Designing a minibinder against BclA

A phenylalanine whose backbone is available for pairing with another strand marks this site on BclA, a protein from Intestinimonas butyriciproducens. The design process began with a 76-residue minibinder. Nothing was tested at the bench, so all structures and binding effects here are computed predictions.

Target, possibly one domain of the protein: MHSGSLAANLNNGAVLYQDIAVNAGCYHRFSFFARGEGSQVGVTAKVIYLNAQDQPTQGLLIQVRQQDMVASNRVFAYYQGITIAAPAGTVKARIEFDVSADGGQSMDLDDVSFSLA

Starting binder: LYNYNPRFRRGIDDDGNRILIVRARLPPGATIEEVLDAILVRLADDDDDDDDDGLELVDIEDDDDGGYVFFFFRIQ

Backbone model:
């Protein structure tokens, strides 16, 4: 379970991201564990490939709607996906979480992983 | 009705145990017990050639809006 991963508690409107150097042509596996404080928590998670001019290409989108989010104080749910190949010219990937949490609720995020597929 | 449209997802608890998370519809008039019974029958019927994977129900969380219920099973 050691990945140098991000762990955080995120409120409504939080945006969290990290940039990671990558090679063009490579596919990546992106995964994370998440749980909602209650039923009004959702997250949009993205992998965005960036070239040297910071021009973006979407590599992966994982959208967890509020009705799909697992609400628990004891269990994290696992989400994962495989990106497209990084386009020619890509120099980095941005992994990004954008949290929507109504009613004063929050999301716990843990064990974020991004690696060659 | 009979199936309650379950969705399955993997998870992990605070102790590192593997968890099977089942989200099912909880329609008006259905009880959580009725939904759980249907889920348990379905899980037993889906056993391929495994000797008991040891699913133990460890938590239930219903949606505040009453549309869905989550069952959490520890996997051995």

That phenylalanine is the target's Phe76. In the starting model, the binder's first strand ran alongside it, forming backbone hydrogen bonds with target Arg74, Phe76 and Tyr78, while hydrophobic binder side chains covered target Val70, Val75 and Ala77. A script chose the substitutions, and each design was made from and compared with the best so far, called the parent.

1. G66Y replaced a binder loop glycine that had no persistent contact with the target. The result was a predicted gain, and this design became the parent. The tyrosine lay against target Gln66 and Gln67 and hydrogen-bonded to Gln66, while binder Asp65 picked up a hydrogen bond to target Ser39. The ring probably helped by covering surface that glycine could not reach.

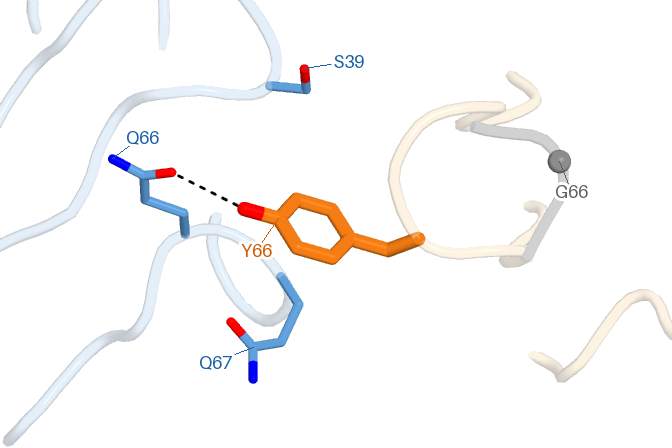
G66Y near target Ser39, Gln66 and Gln67, with the old binder overlaid on the new pose, the old residue gray, the new one orange and the target's residues blue. In every panel, a dashed line is a polar contact in that particular model; a bond that most other predictions lack is treated as absent in the text.

2. R9S came with Y66D. Binder Arg9 had rested on target Ala77 and Tyr79 and hydrogen-bonded to the Tyr78 backbone, and binder Tyr66 had covered the two glutamines. The predicted effect was strongly negative. Ser9 made no lasting contact, and Asp66 only grazed target Gln67. Two packing side chains had been shortened at once, so either could have contributed.

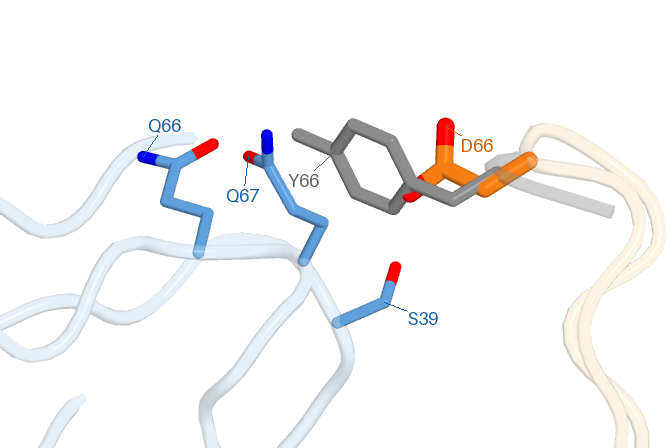
Y66D beside target Ser39, Gln66 and Gln67.

3. L40R altered a binder helix position with no regular target contact, and D65K replaced the aspartate bonded to target Ser39. This design came out ahead in the prediction, and both substitutions were carried forward. Lys65 hydrogen-bonded to target Gln66, and binder Asp63 took over the bond to Ser39, while Arg40 stayed out of the interface. The enlarged polar network may explain the gain, although an indirect effect of Arg40 cannot be excluded.

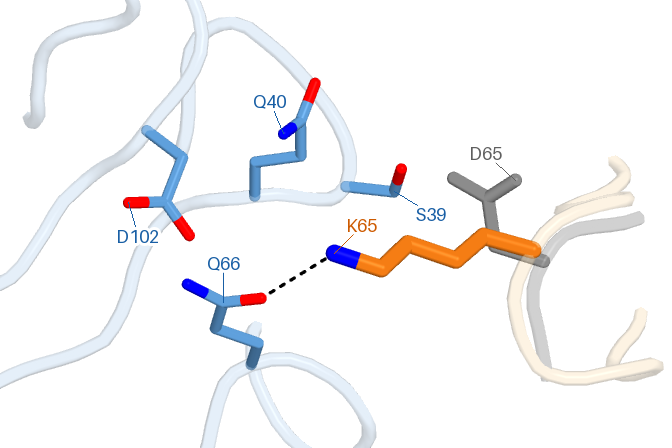
D65K with target Ser39, Gln40, Gln66 and Asp102.

4. R9E reversed the charge of the arginine lying on target Ala77 and Tyr79, and Y68M removed a binder ring that leaned on target Gln67. A large predicted loss followed. The complex could not be modelled with confidence, leaving no new contacts to interpret. A glutamate might be repelled by target Asp68, but its effect cannot be separated from that of the methionine.

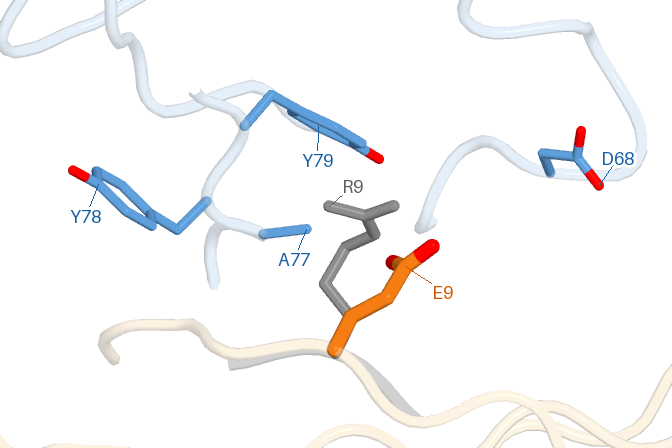
R9E with target Asp68, Ala77, Tyr78 and Tyr79.

5. R10Y changed a binder residue paired through its backbone with target Tyr78, and Y66F took the hydroxyl off the ring that touched target Gln66 and Gln67. The prediction was essentially unchanged, so the parent stayed. Tyr10 kept the backbone bond and added packing on Tyr78. Phe66 still covered both glutamines but lost its hydrogen bond, and binder Asp63 let go of target Ser39. Either the ring mattered more than its hydroxyl, or gains and losses cancelled.

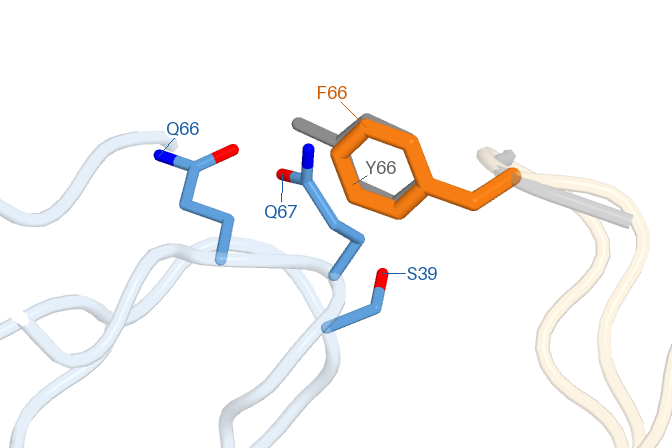
Y66F next to target Ser39, Gln66 and Gln67.

6. R9L, on its own, replaced the arginine that met target Ala77, Tyr79 and the Tyr78 backbone. The design finished about level with the parent in the prediction and was not adopted. Leucine only brushed target Val70, Ala77 and Tyr79. The thinner contacts do not explain the tie, though it suggests that a positive charge was dispensable here.

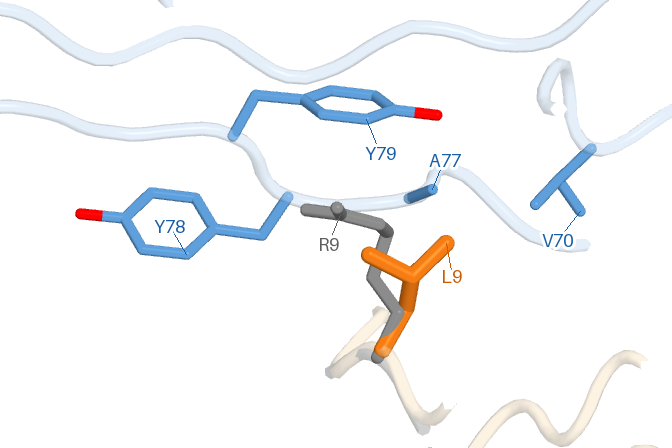
R9L among target Val70, Ala77, Tyr78 and Tyr79.

7. R9L was combined with R23N. Besides Arg9's contacts along the target strand, this touched on binder Arg23, which formed a salt bridge with target Asp68 and a hydrogen bond to the Gln67 backbone, despite sitting near the like-charged Arg65. The design was expected to be a much weaker binder. Leu9 again made only glancing contacts, and Asn23 hardly reached Gln67. Binder Lys65 also lost its bond to target Gln66, and binder Phe72 its contact with target Ser72. Since R9L alone had been neutral, the loss points to R23N, probably because asparagine lacks arginine's reach and charge.

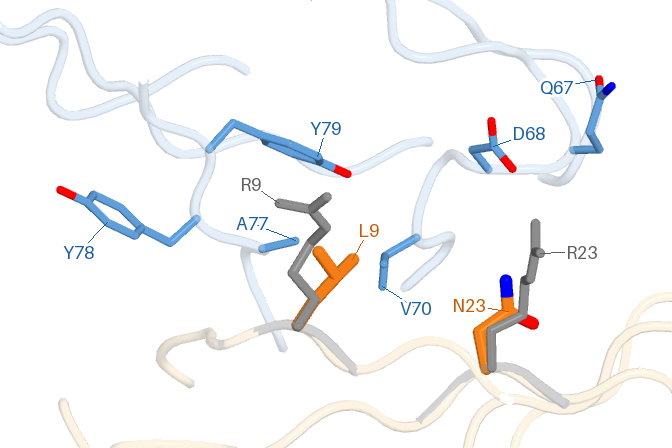
R9L and R23N with target Gln67, Asp68, Val70, Ala77, Tyr78 and Tyr79.

8. Y68F and F72Y shifted a hydroxyl between two binder rings. Tyr68 had contacted target Gln67, and Phe72 had sat on target Val70, Ser72 and Val75. The pair came out behind in the prediction. Phe68 kept its contact, Tyr72 kept the valines but not Ser72, and binder Asp14 gained a backbone bond to target Met1. A hydroxyl may be unwelcome beside the valines, but these small contact changes do not settle the cause.

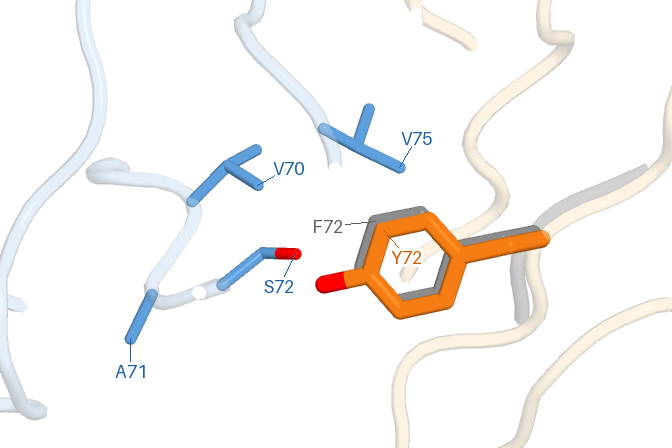
F72Y against target Val70, Ala71, Ser72 and Val75.

9. D13K reversed a charge in the binder's first strand, where the aspartate made only marginal contact with target Arg74 and Val75. The predicted loss was large, and no reliable pose emerged. Lysine may have been repelled by target Arg74 and Arg35, as charges can interact without close contact. The aspartate may also have supported the binder's own structure.

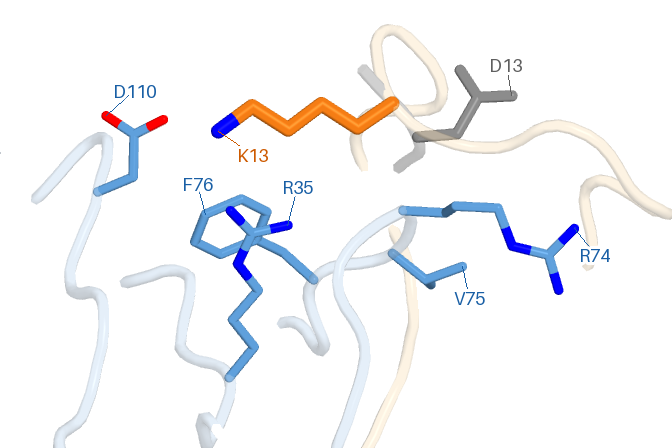
D13K near target Arg35, Arg74, Val75, Phe76 and Asp110.

10. I21A trimmed the binder isoleucine covering target Val70, Val75 and Ala77, while Y66F again changed the ring on target Gln66 and Gln67. The prediction put this design far behind. Ala21 barely reached Val70, whereas Phe66 retained its packing. Y66F had been tolerated alongside R10Y, which makes a gap over the hydrophobic patch the likelier cause, although I21A was not tried alone.

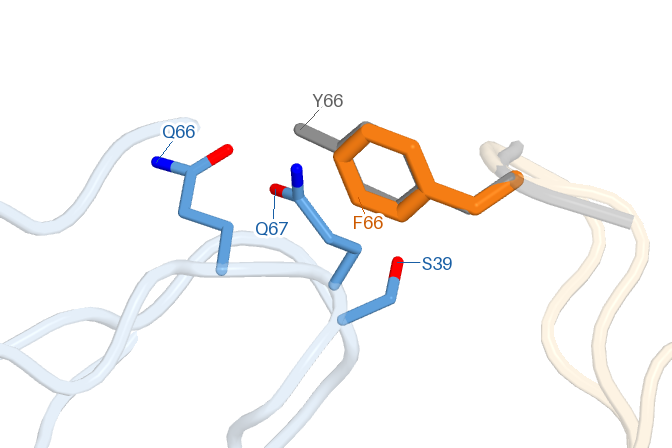
Y66F with target Ser39, Gln66 and Gln67.

11. D13L and E61L swapped two binder acids for leucine. Asp13 had skimmed target Arg74 and Val75, and Glu61 had skimmed target Ala71. The predicted effect was sharply negative, with no trustworthy placement of the binder. Both replacements tried for Asp13 removed its negative charge, which fits a role for that charge, but E61L may have shared the blame here.

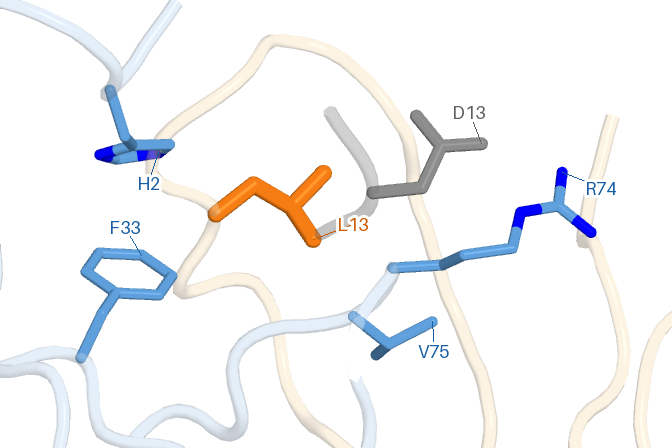
D13L, overlaid on the parent's pose, with target His2, Phe33, Arg74 and Val75.

12. Y66W and F70W enlarged two binder rings, the first lying on target Gln66 and Gln67 and the second on target Val70. This design was expected to be a stronger binder and became the parent. Trp66 kept both glutamines and hydrogen-bonded to the backbone of target Ser39, and Trp70 spanned target Met69 and Val70. The binder gave up contacts from Ile21 to target Val70, Lys65 to target Gln66 and Phe72 to target Ser72. The broader rings and the new bond plausibly outweighed these, though neither tryptophan can be credited alone.

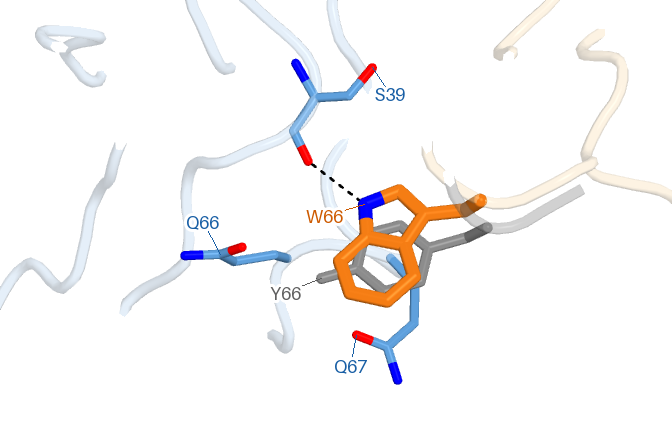
Y66W beside target Ser39, Gln66 and Gln67.

13. R9S returned by itself, removing the arginine that lay across target Ala77 and Tyr79 and bonded to the Tyr78 backbone. It gave a predicted loss. Serine held no stable contact with the target. Given that leucine had been tolerated in an earlier parent, the position seems to need some side-chain bulk more than it needs a charge.

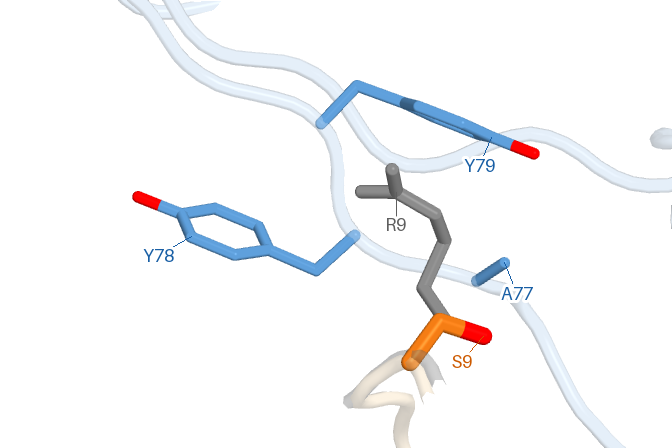
R9S with target Ala77, Tyr78 and Tyr79.

14. I12P replaced the binder residue that packed against target Phe33 and paired with the Phe76 backbone, and D63E lengthened the acid bonded to target Ser39. The design fell far behind in the prediction, and its pose was uncertain. Proline has no backbone NH to donate and fits poorly within a strand, so disrupted pairing is a reasonable guess, though D63E was not tested separately.

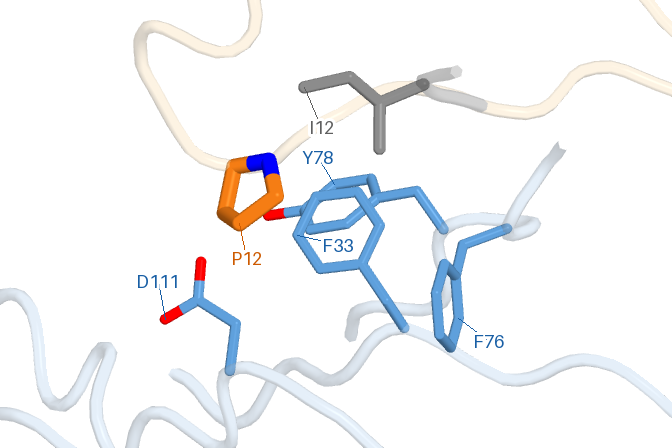
I12P, overlaid on the parent's pose, with target Phe33, Phe76, Tyr78 and Asp111.

15. D59A removed a binder aspartate that formed a salt bridge with target Arg74, and W66D replaced the ring contacting target Ser39, Gln66 and Gln67. Together they produced a steep predicted loss. Ala59 had no consistent contact, and Asp66 scarcely touched Gln67. Binder Asp63, Lys65 and Trp70 also lost their holds on target Ser39, Gln40 and Met69, respectively. The missing salt bridge and the loosened loop could both have mattered.

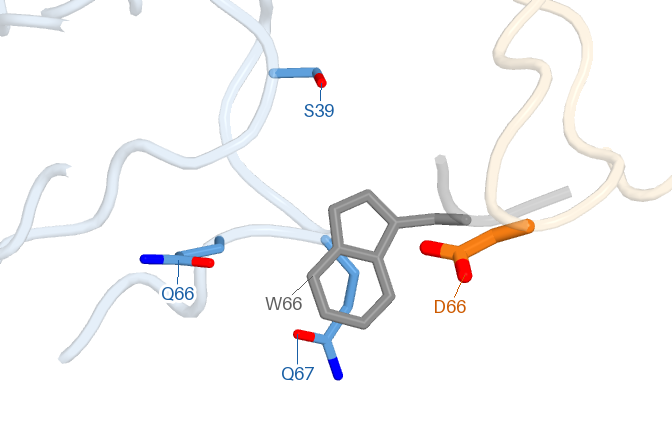
W66D near target Ser39, Gln66 and Gln67.

16. R9Y put a ring in place of the arginine on target Ala77, Tyr78 and Tyr79, and W66D again replaced the tryptophan on target Ser39 and the glutamines. The design was expected to be a far weaker binder. Tyr9 contacted Tyr79 and hydrogen-bonded to target Asp68, but Asp66 only grazed Gln67, and binder Asp63 and Lys65 lost target Ser39 and Gln40. Every design with Asp66 fared badly, which casts suspicion on it, though it always had a companion substitution.

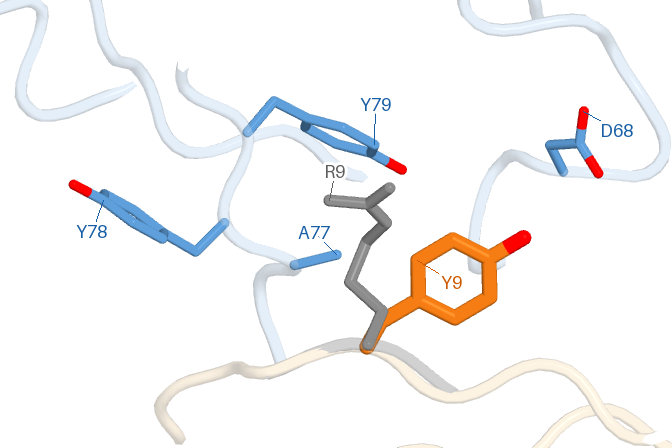
R9Y with target Asp68, Ala77, Tyr78 and Tyr79.

17. Y68D changed a tyrosine in the binder's fourth strand that by now touched target Gln67 only lightly. The predicted effect was strongly negative. The aspartate made no sustained contact, and binder Arg7 no longer sat close to target Arg65. These changes hardly explain so large a loss. The ring may have supported the binder's sheet, or the added charge may have been unfavorable near target Asp68.

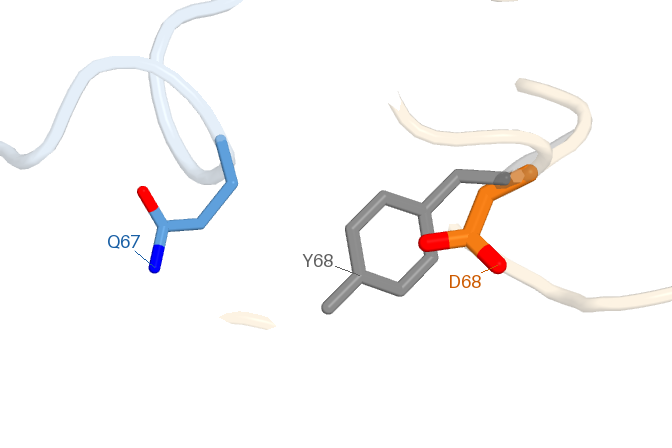
Y68D beside target Gln67.

18. R9L was paired with I21P. Binder Arg9 had contacted target Ala77, Tyr78 and Tyr79, and binder Ile21 had covered target Val75 and Ala77. The outcome was a large predicted loss, without a dependable pose. Because R9L had been neutral in an earlier parent, proline is the main suspect, as it could both distort the second strand and uncover the hydrophobic patch.

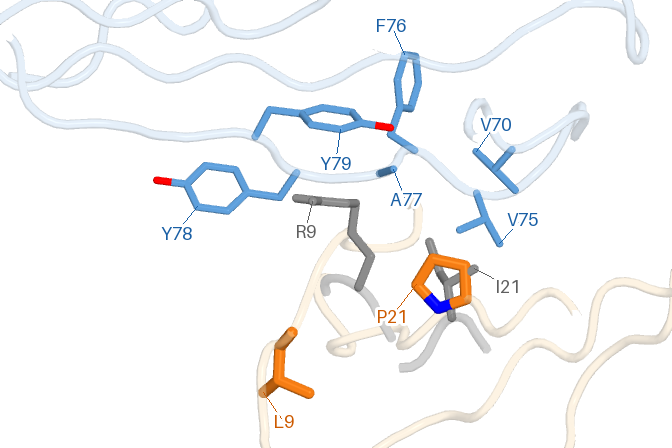
I21P and R9L, overlaid on the parent's pose, with target Val70, Val75, Phe76, Ala77, Tyr78 and Tyr79.

Design 12 was the best overall, differing from the start by L40R, D65K, G66W and F70W. It came out far ahead of the starting binder in the prediction, with a confidently modelled interface.

Final binder: LYNYNPRFRRGIDDDGNRILIVRARLPPGATIEEVLDAIRVRLADDDDDDDDDGLELVDIEDDDKWGYVWFFFRIQ

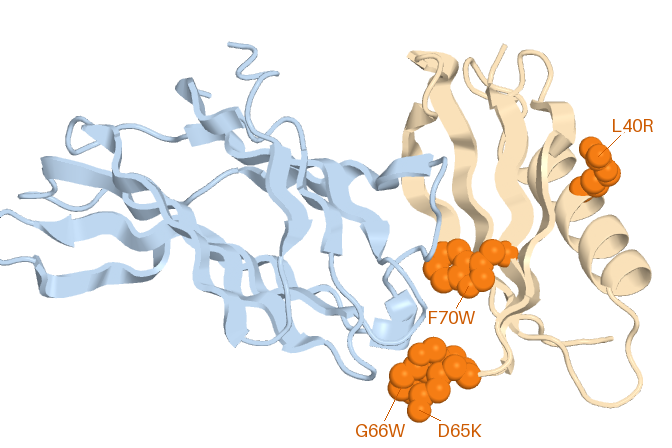
The final complex, with the target pale blue, the binder pale orange and the side chains that differ from the start as orange spheres.

For this target, the predictions favor a binder that pairs with the backbone of Arg74, Phe76 and Tyr78, here through binder positions 14, 12 and 10, with Ile12 also resting on target Phe33. They favor substantial hydrophobic side chains over target Met69, Val70, Val75 and Ala77, supplied by binder Ile19, Ile21, Trp70 and Phe72. A large aromatic at binder position 66 suits target Gln66 and Gln67, with binder Asp63 and Lys65 engaging target Ser39 and Gln40 nearby. Binder position 9 appears to need bulk, with arginine or leucine acceptable.

Around this core, the predictions favor complementary charges: binder Arg7 and Arg23 facing target Asp68, and binder Asp14 and Asp59 facing target Arg35 and Arg74. Binder Asp13 and Tyr68 are worth keeping despite their slight contacts. The clearest things to avoid are lysine at binder position 13, aspartate at 68, serine at 9 and asparagine at 23. Strand prolines, alanine at 21 and aspartate at 66 also look unfavorable, although they were tried only in combinations.